The binder covered a largely hydrophobic patch on a Lar family restriction alleviation protein from Bifidobacterium, where an exposed strand edge lay among nonpolar side chains and flanking arginines. The binder was an 81-residue miniprotein. All structures and binding changes described here were predicted by computation, not observed in experiments.

Target sequence: MNDITLGKCPFCGGRVSSAVESGREGALVAYWCVRPVCENGCPVGRMADGWDDLHVGYGGDPGPDVVGTDLAAKWAGVCGTLARPRPCPRCGGRPAFVAANAVLCFGCPDDGLVKSEADTTLLGLVVRWNGEAAAAESAGRRQAELEAECAILNRAYWPDRFKNEWG

Starting binder sequence: MPKVPEGDEILIELEVMDDGRFYLAILFRDKKGRYMVRVFDSNGREIRSRRTLRAWAELVKKYLKLQGYNVENLEIYLAIQ

Modelled complex:
């Protein structure tokens, strides 16, 4: 089974490749997907789901060159989305995407940001963050009101509602 | 290749994408019960800037807070001194 080259790793610039998997959904559609691997071990396999985000489907078999080209284009689209997360609507700083289940900002005070409870990919987390940031920008008056409210809460005692495991 | 000293206990390893770059942040506990953080970039190089590591320690605390822990009394030492 021959691997295909998908493109460059967005983290290290190294070569990203994959075996191509094929299958059928129902009786009518043949499809192909990939599970990306970076030559330097970067976690590109967690960036997007092969069946949800990195697949192509056809009414027939268009041949390996067409399948490979289209899969590499899907990979490039995922990388493009990951390269451009929207800035934090509260502080203007950049978000950090942690463990593919949380978005945190280095610049925000104690305010929590979006936590996904669903098992998700990095792509899913970035897309969700971008959507919420765009919605917050549309509600610009609301952002200013939330920042003033947070300043008041930061002065007031914040009750500990979580279990105290560290102290 | 991230390592903690023999006998120390790794508590959590976090994969973080920040500014298009991948990092591995490790929270661990030494034999004296102190909580320590180490951060490695995608090339396995340890971040040794004290200012940068303090920002990462705060990010780890924020993550723990999101997971439901009370971190008010959690003091994280930098594993570079």
């Amino acid at each position: 089974m021959n691997d295909i080259t998908l493109g460059k790793c967005p983290f290290c610039g190294g070569r990203v490749s994959s075996a191509v998997e094929s299958g059928r959904e129902g009786a009518l559609v043949a499809y192909w997907c990939v599970r990306p691997v970076c030559e330097n071990g970067c976690p590109v396999g967690r960036m997007a789901d092969g069946w949800d985000d990195l697949h192509v489907g056809y009414g027939g078999d268009p041949g390996p060159d067409v399948v490979g080209t289209d899969l590499a284009a899907k990979w490039a689209g995922v990388c493009g989305t990951l390269a451009r997360p929207r800035p934090c609507p509260r502080c203007g700083g950049r978000p950090a995407f942690v463990a593919a289940n949380a978005v945190l900002c280095f610049g925000c005070p104690d305010d929590g940001l979006v936590k996904s409870e669903a098992d998700t990919t990095l792509l899913g987390l970035v897309v969700r963050w971008n959507g919420e940031a765009a919605a917050a920008e549309s509600a610009g008056r609301r952002q200013a009101e939330l920042e003033a409210e947070c300043a008041i809460l930061n002065r007031a005692y914040w009750p500990d509602r979580f279990k105290n495991e560290w102290g | 290749m991230p390592k903690v000293p023999e006998g120390d206990e790794i508590l959590i390893e976090l994969e973080v994408m920040d500014d298009g770059r991948f990092y591995l942040a490790i929270l661990f506990r030494d034999k004296k019960g102190r909580y320590m953080v180490r951060v490695f970039d995608s090339n396995g190089r340890e971040i040794r800037s004290r200012r940068t590591l303090r920002a990462w320690a705060e990010l780890v605390k924020k993550y723990l807070k999101l997971q439901g822990y009370n971190v008010e009394n959690l003091e994280i030492y930098l594993a570079i001194q």

In the starting design, the binder's first strand paired with the target's strand, with backbone hydrogen bonds from binder E15 and M17 to target A99 and F97. The binder's helix lay across target L104 and F106, and several other binder residues touched W166 near the target's C-terminus. This design served as the current lead until an edit improved on it.

Trial 1 made the edit Y63→R in the binder's helix. All told, the variant was predicted to bind far more weakly than the current lead. The tyrosine had rested against target V98, A102 and L104, whereas the arginine variant could not be placed reliably. A flexible, charged side chain was probably a poor substitute for a ring on this nonpolar surface.

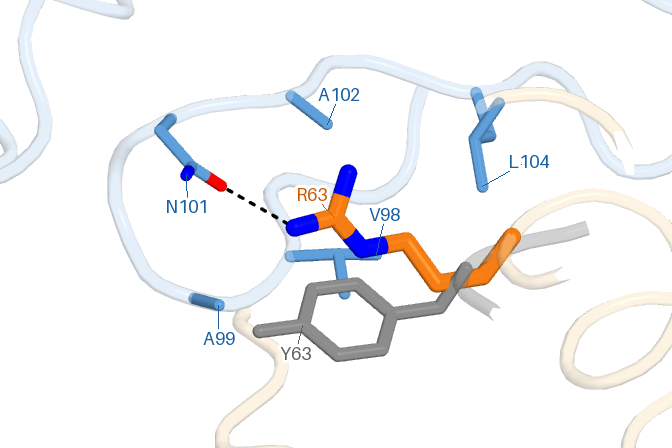
Y63→R near target V98, A102 and L104, with the old side chain in gray, the new one in orange and target residues in blue. Dashes in these pictures mark polar contacts in a single prediction; some don't hold up in repeat predictions, and the text doesn't count them.

Trial 2 introduced V16→L in the binder's first strand, and the result was a decline in predicted binding. Valine had touched target V98, but leucine yielded no dependable bound structure. Valine's compact, β-branched shape suits strands, and the longer leucine may have fitted less well despite being hydrophobic too.

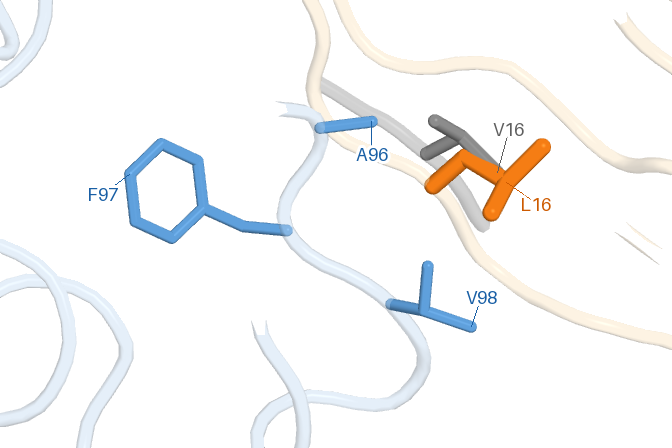
V16→L beside target A96, F97 and V98.

In trial 3, D18→S appeared to leave the modelled binder no better or worse at binding. The aspartate, in the same strand, had formed a salt bridge with target R94 and touched F106. Serine instead hydrogen-bonded to the backbone of target P95 and met A96. Binder V16 also reached A96, and binder D19 took over the salt bridge, which plausibly offset the loss. The current lead stayed.

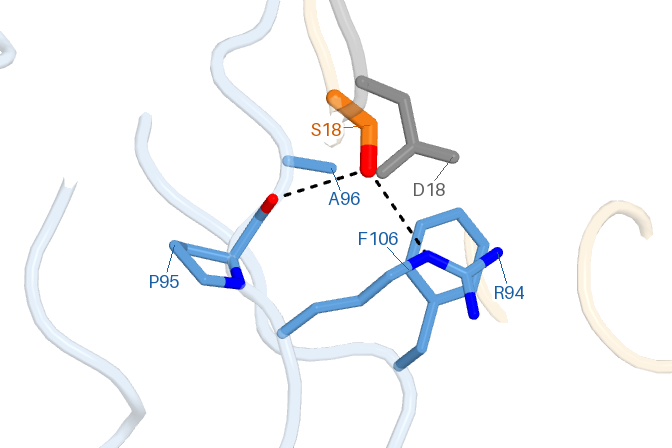
D18→S with target R94, P95, A96 and F106.

Trial 4 tested Y63→D, which was dropped because its predicted binding was far worse. No trustworthy structure emerged to replace the tyrosine's packing against target V98, A102 and L104. Since both charges had fared badly here, the likely problem was trading a broad ring for any charged group on a hydrophobic patch.

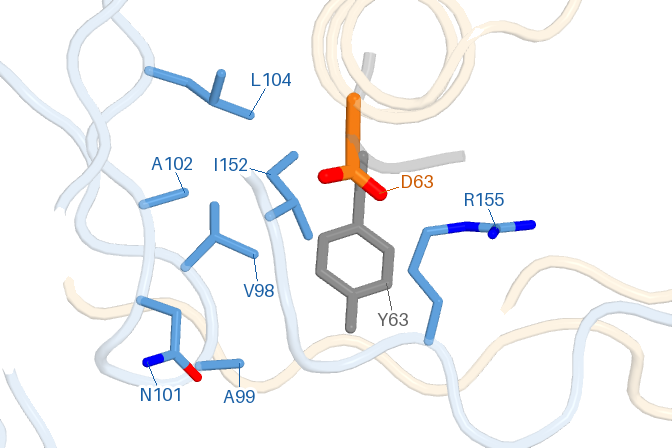
Y63→D near target V98, A99, N101, A102 and L104.

Once E15→K was made in trial 5, the binder was expected to grip more loosely than the current lead. Lysine kept the backbone hydrogen bond to target A99 but lost the glutamate's salt bridge with target R46. The binder shifted, and its M17 gained contact with target L82. Replacing an attraction to arginine with a like charge probably outweighed that gain.

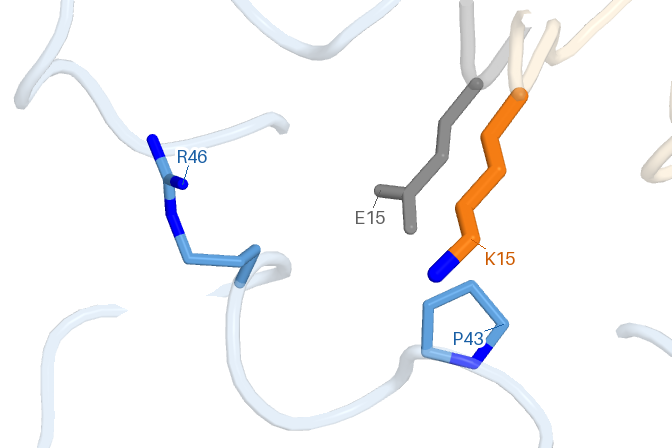
E15→K with target P43 and R46.

When introduced in trial 6, E72→I impaired predicted binding. This binder loop glutamate had made no consistent contact with the target, and the variant's placement was uncertain, so the contacts offered no explanation.

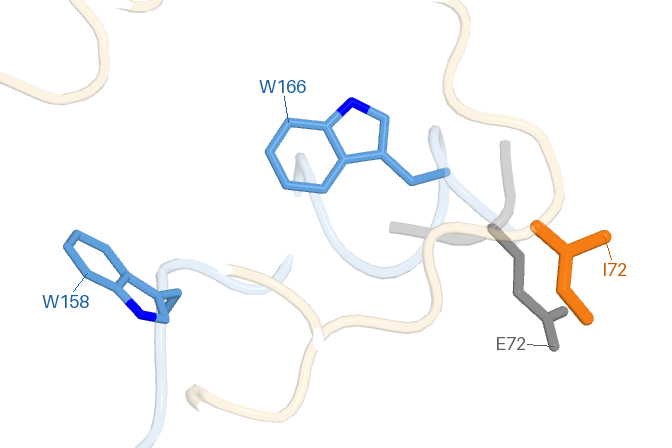
E72→I with target W158 and W166.

Trial 7 tried N70→R in a binder loop. Overall, the variant was computed to bind more weakly. The asparagine had only grazed target W166. Arginine lay against the terminal G167, and binder M17 picked up target L82. These added contacts did not account for the decline, a reminder that touching more of a target need not help.

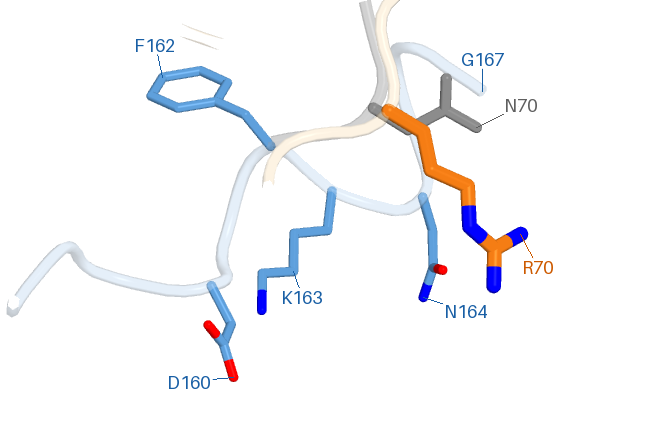
N70→R with target D160, F162, K163, N164 and G167.

Trial 8 brought in M17→D, and with it came a drop in predicted binding. Methionine had reached from the binder's first strand into a hydrophobic pocket formed by target F11, F97 and L122. The aspartate variant had no reliable bound arrangement. A short, charged side chain would probably leave that pocket unfilled and be costly to strip of water.

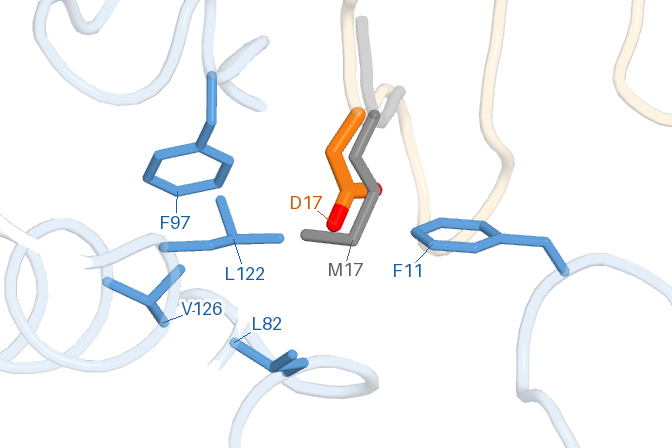
M17→D with target F11, L82, F97 and L122.

In the model for trial 9, F22→E seemed to make the binder worse at binding. Phenylalanine, on the binder's second strand, had covered target F11 and P43, while glutamate kept only P43. Losing the contact between aromatic rings was the likely cost.

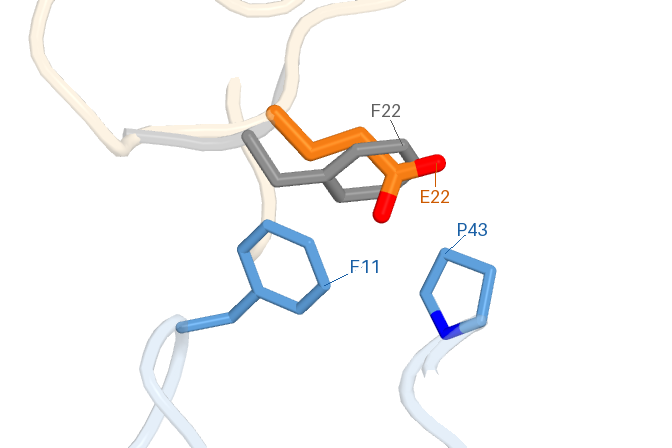
F22→E beside target F11 and P43.

Trial 10 tested N73→G, for no predicted gain and no loss. This binder loop asparagine had merely brushed target W166 and G167, and glycine made no lasting contact. The side chain apparently contributed little, and the starting design remained the current lead.

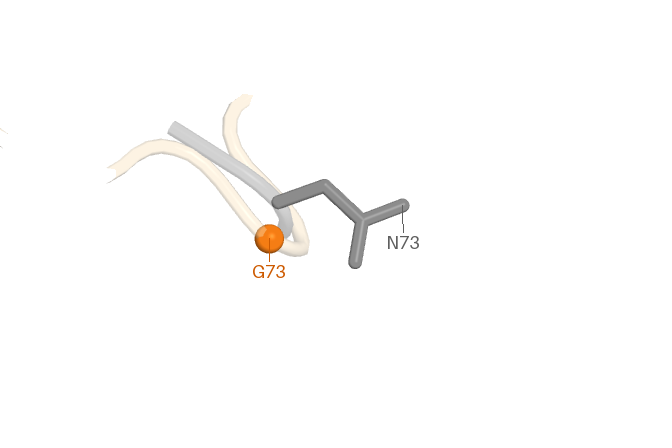
N73→G, with the old binder overlaid on the new pose and no target residue near enough to draw.

With M17→Y in place in trial 11, the binder was predicted to hold the target far more tightly than the current lead. Tyrosine gave up methionine's contact with target F11 but kept F97, L122 and the backbone hydrogen bond to F97. It also pressed against target L82 and hydrogen-bonded to that residue's backbone. Elsewhere, binder E15 gained packing against target R46, and binder F22 reached R46 and M47.

The ring probably supplied the nonpolar bulk that aspartate had lacked, while its hydroxyl found a polar partner. M17→Y was carried forward in the new current lead.

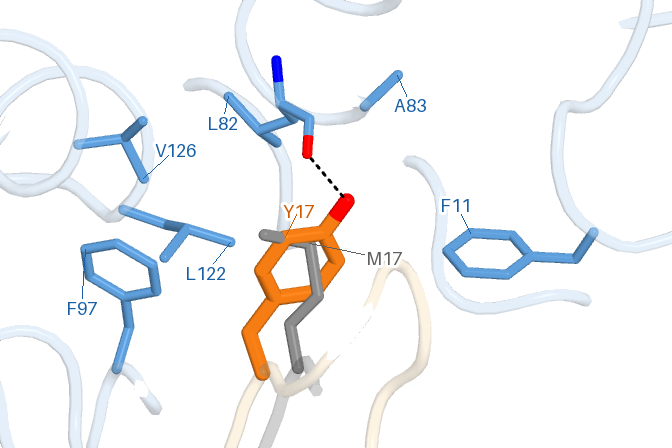
M17→Y among target F11, L82, F97 and L122.

Added to that design in trial 12, L66→Y severely impaired predicted binding. Leucine, in the binder's helix, had leaned on target K115 and shared a backbone hydrogen bond with it. Tyrosine instead touched target L104, D110, D111, G112 and L153, hydrogen-bonding to the backbones of D111 and G112.

Binder Y17, D18 and L64 also gained contacts, with target F11, R94 and W158 respectively. However, binder F22 lost target R46 and M47, and binder K62 lost L104. The larger ring may have disturbed how the whole binder sat, and the edit was discarded.

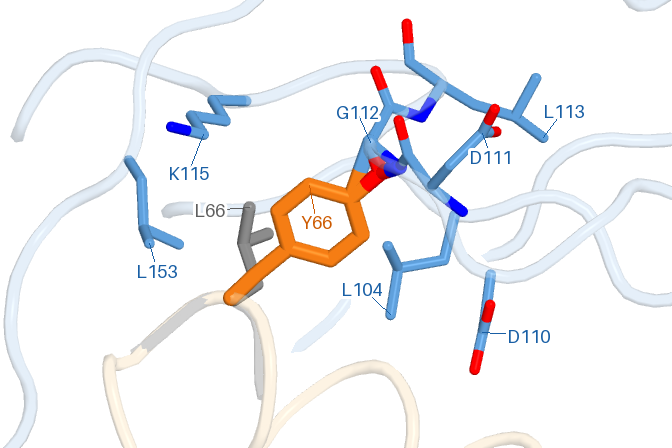
L66→Y with target L104, D110, D111, G112, K115 and L153, the old binder overlaid on the new pose.

Trial 13 made the edit D18→Y. On balance, the variant was predicted to bind more strongly than the current lead. In place of aspartate's salt bridge with target R94 and its contact with F106, tyrosine spread across R94, P95, A96 and F106. Binder D19 again took up the salt bridge. Because that handover had also occurred with serine, to no net benefit, the ring's broader packing was the likelier source of the gain. D18→Y joined M17→Y in the current lead.

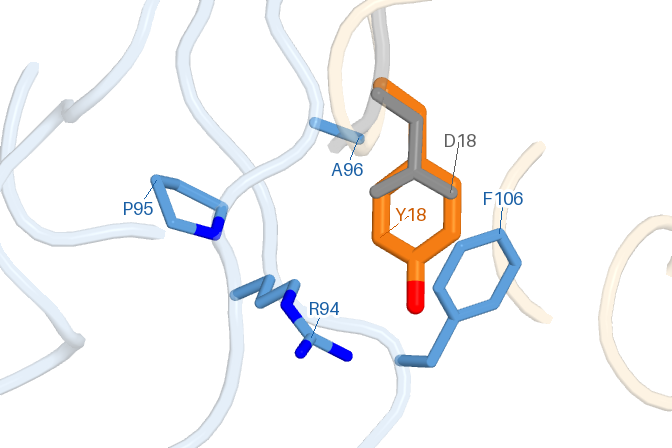
D18→Y with target R94, P95, A96 and F106.

Trial 14 introduced F22→Y, and what followed was a decline in predicted binding. In the current lead, phenylalanine touched target F11, P43, R46, M47 and L122. Tyrosine retained only F11 and P43, although binder Y17 gained F11. Together with the glutamate result, this suggested a site poorly suited to polar groups, even a single hydroxyl.

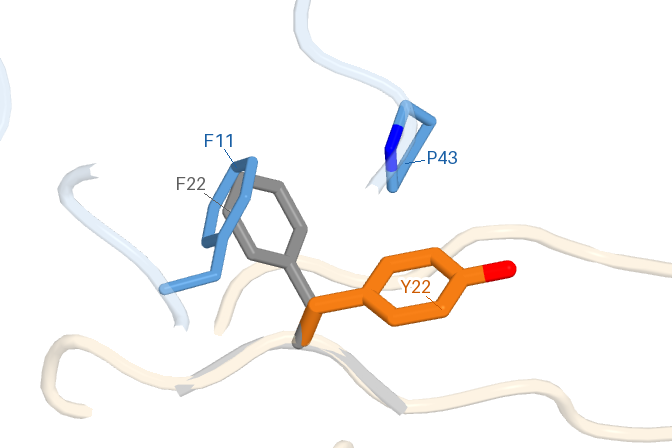
F22→Y beside target F11 and P43, with the old binder overlaid on the new pose.

In trial 15, E15→I appeared to leave the modelled binder worse at binding. Isoleucine preserved the backbone hydrogen bond to target A99 but lost both the salt bridge and the packing with target R46. Binder F22 also let go of R46 and M47. A neutral replacement had now done poorly as well as a positive one, suggesting that glutamate's attraction to R46 itself mattered.

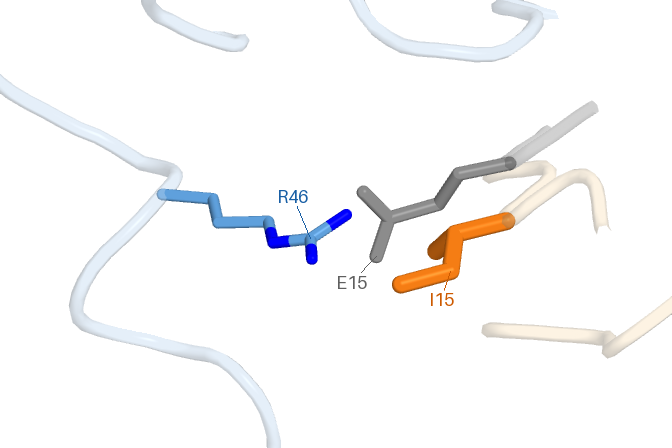
E15→I beside target R46.

The best design overall carried M17→Y and D18→Y, and it was predicted to bind far better than the starting design, with a confidently modelled interface.

Final binder sequence: MPKVPEGDEILIELEVYYDGRFYLAILFRDKKGRYMVRVFDSNGREIRSRRTLRAWAELVKKYLKLQGYNVENLEIYLAIQ

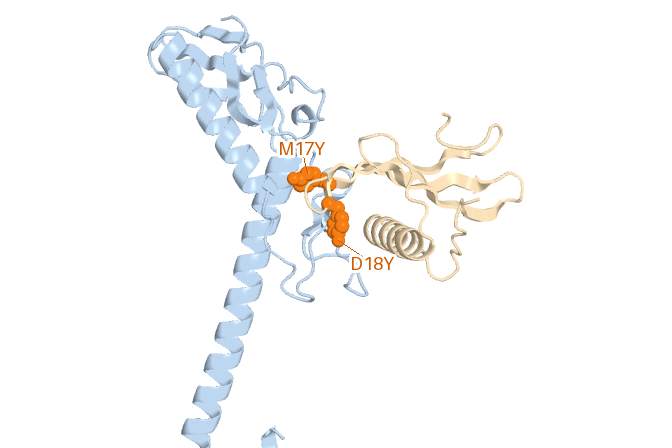
The final complex, with the target in pale blue, the binder in pale orange and the side chains changed from the start as orange spheres.

For this target, the predictions favored a binder strand paired with target F97 and A99 and carrying well-matched side chains. Binder position 15 did best with glutamate facing target R46, and position 16 with compact valine against V98. Position 17 favored tyrosine, packed among target L82, F97 and L122 and hydrogen-bonded to the L82 backbone. Position 18 favored tyrosine over target R94, P95, A96 and F106, with binder D19 supplying the salt bridge to R94. Position 22 preferred phenylalanine's nonpolar ring against target F11 and P43.

On the binder's helix, the predictions favored keeping Y63 on target V98, A102 and L104, and L66 beside K115. Binder A55, W56, L59 and K62 together covered target L104 and F106, and K65 paired with D110, though none of these was varied.

The changes predicted to hurt were charges at the hydrophobic positions 17, 22 and 63, loss of the acid at 15, and larger side chains at 16, 22 and 66. Loop edits at 70, 72 and 73 brought no gain. Added aromatic bulk was favored only where it extended the existing interface while leaving the surrounding packing largely intact.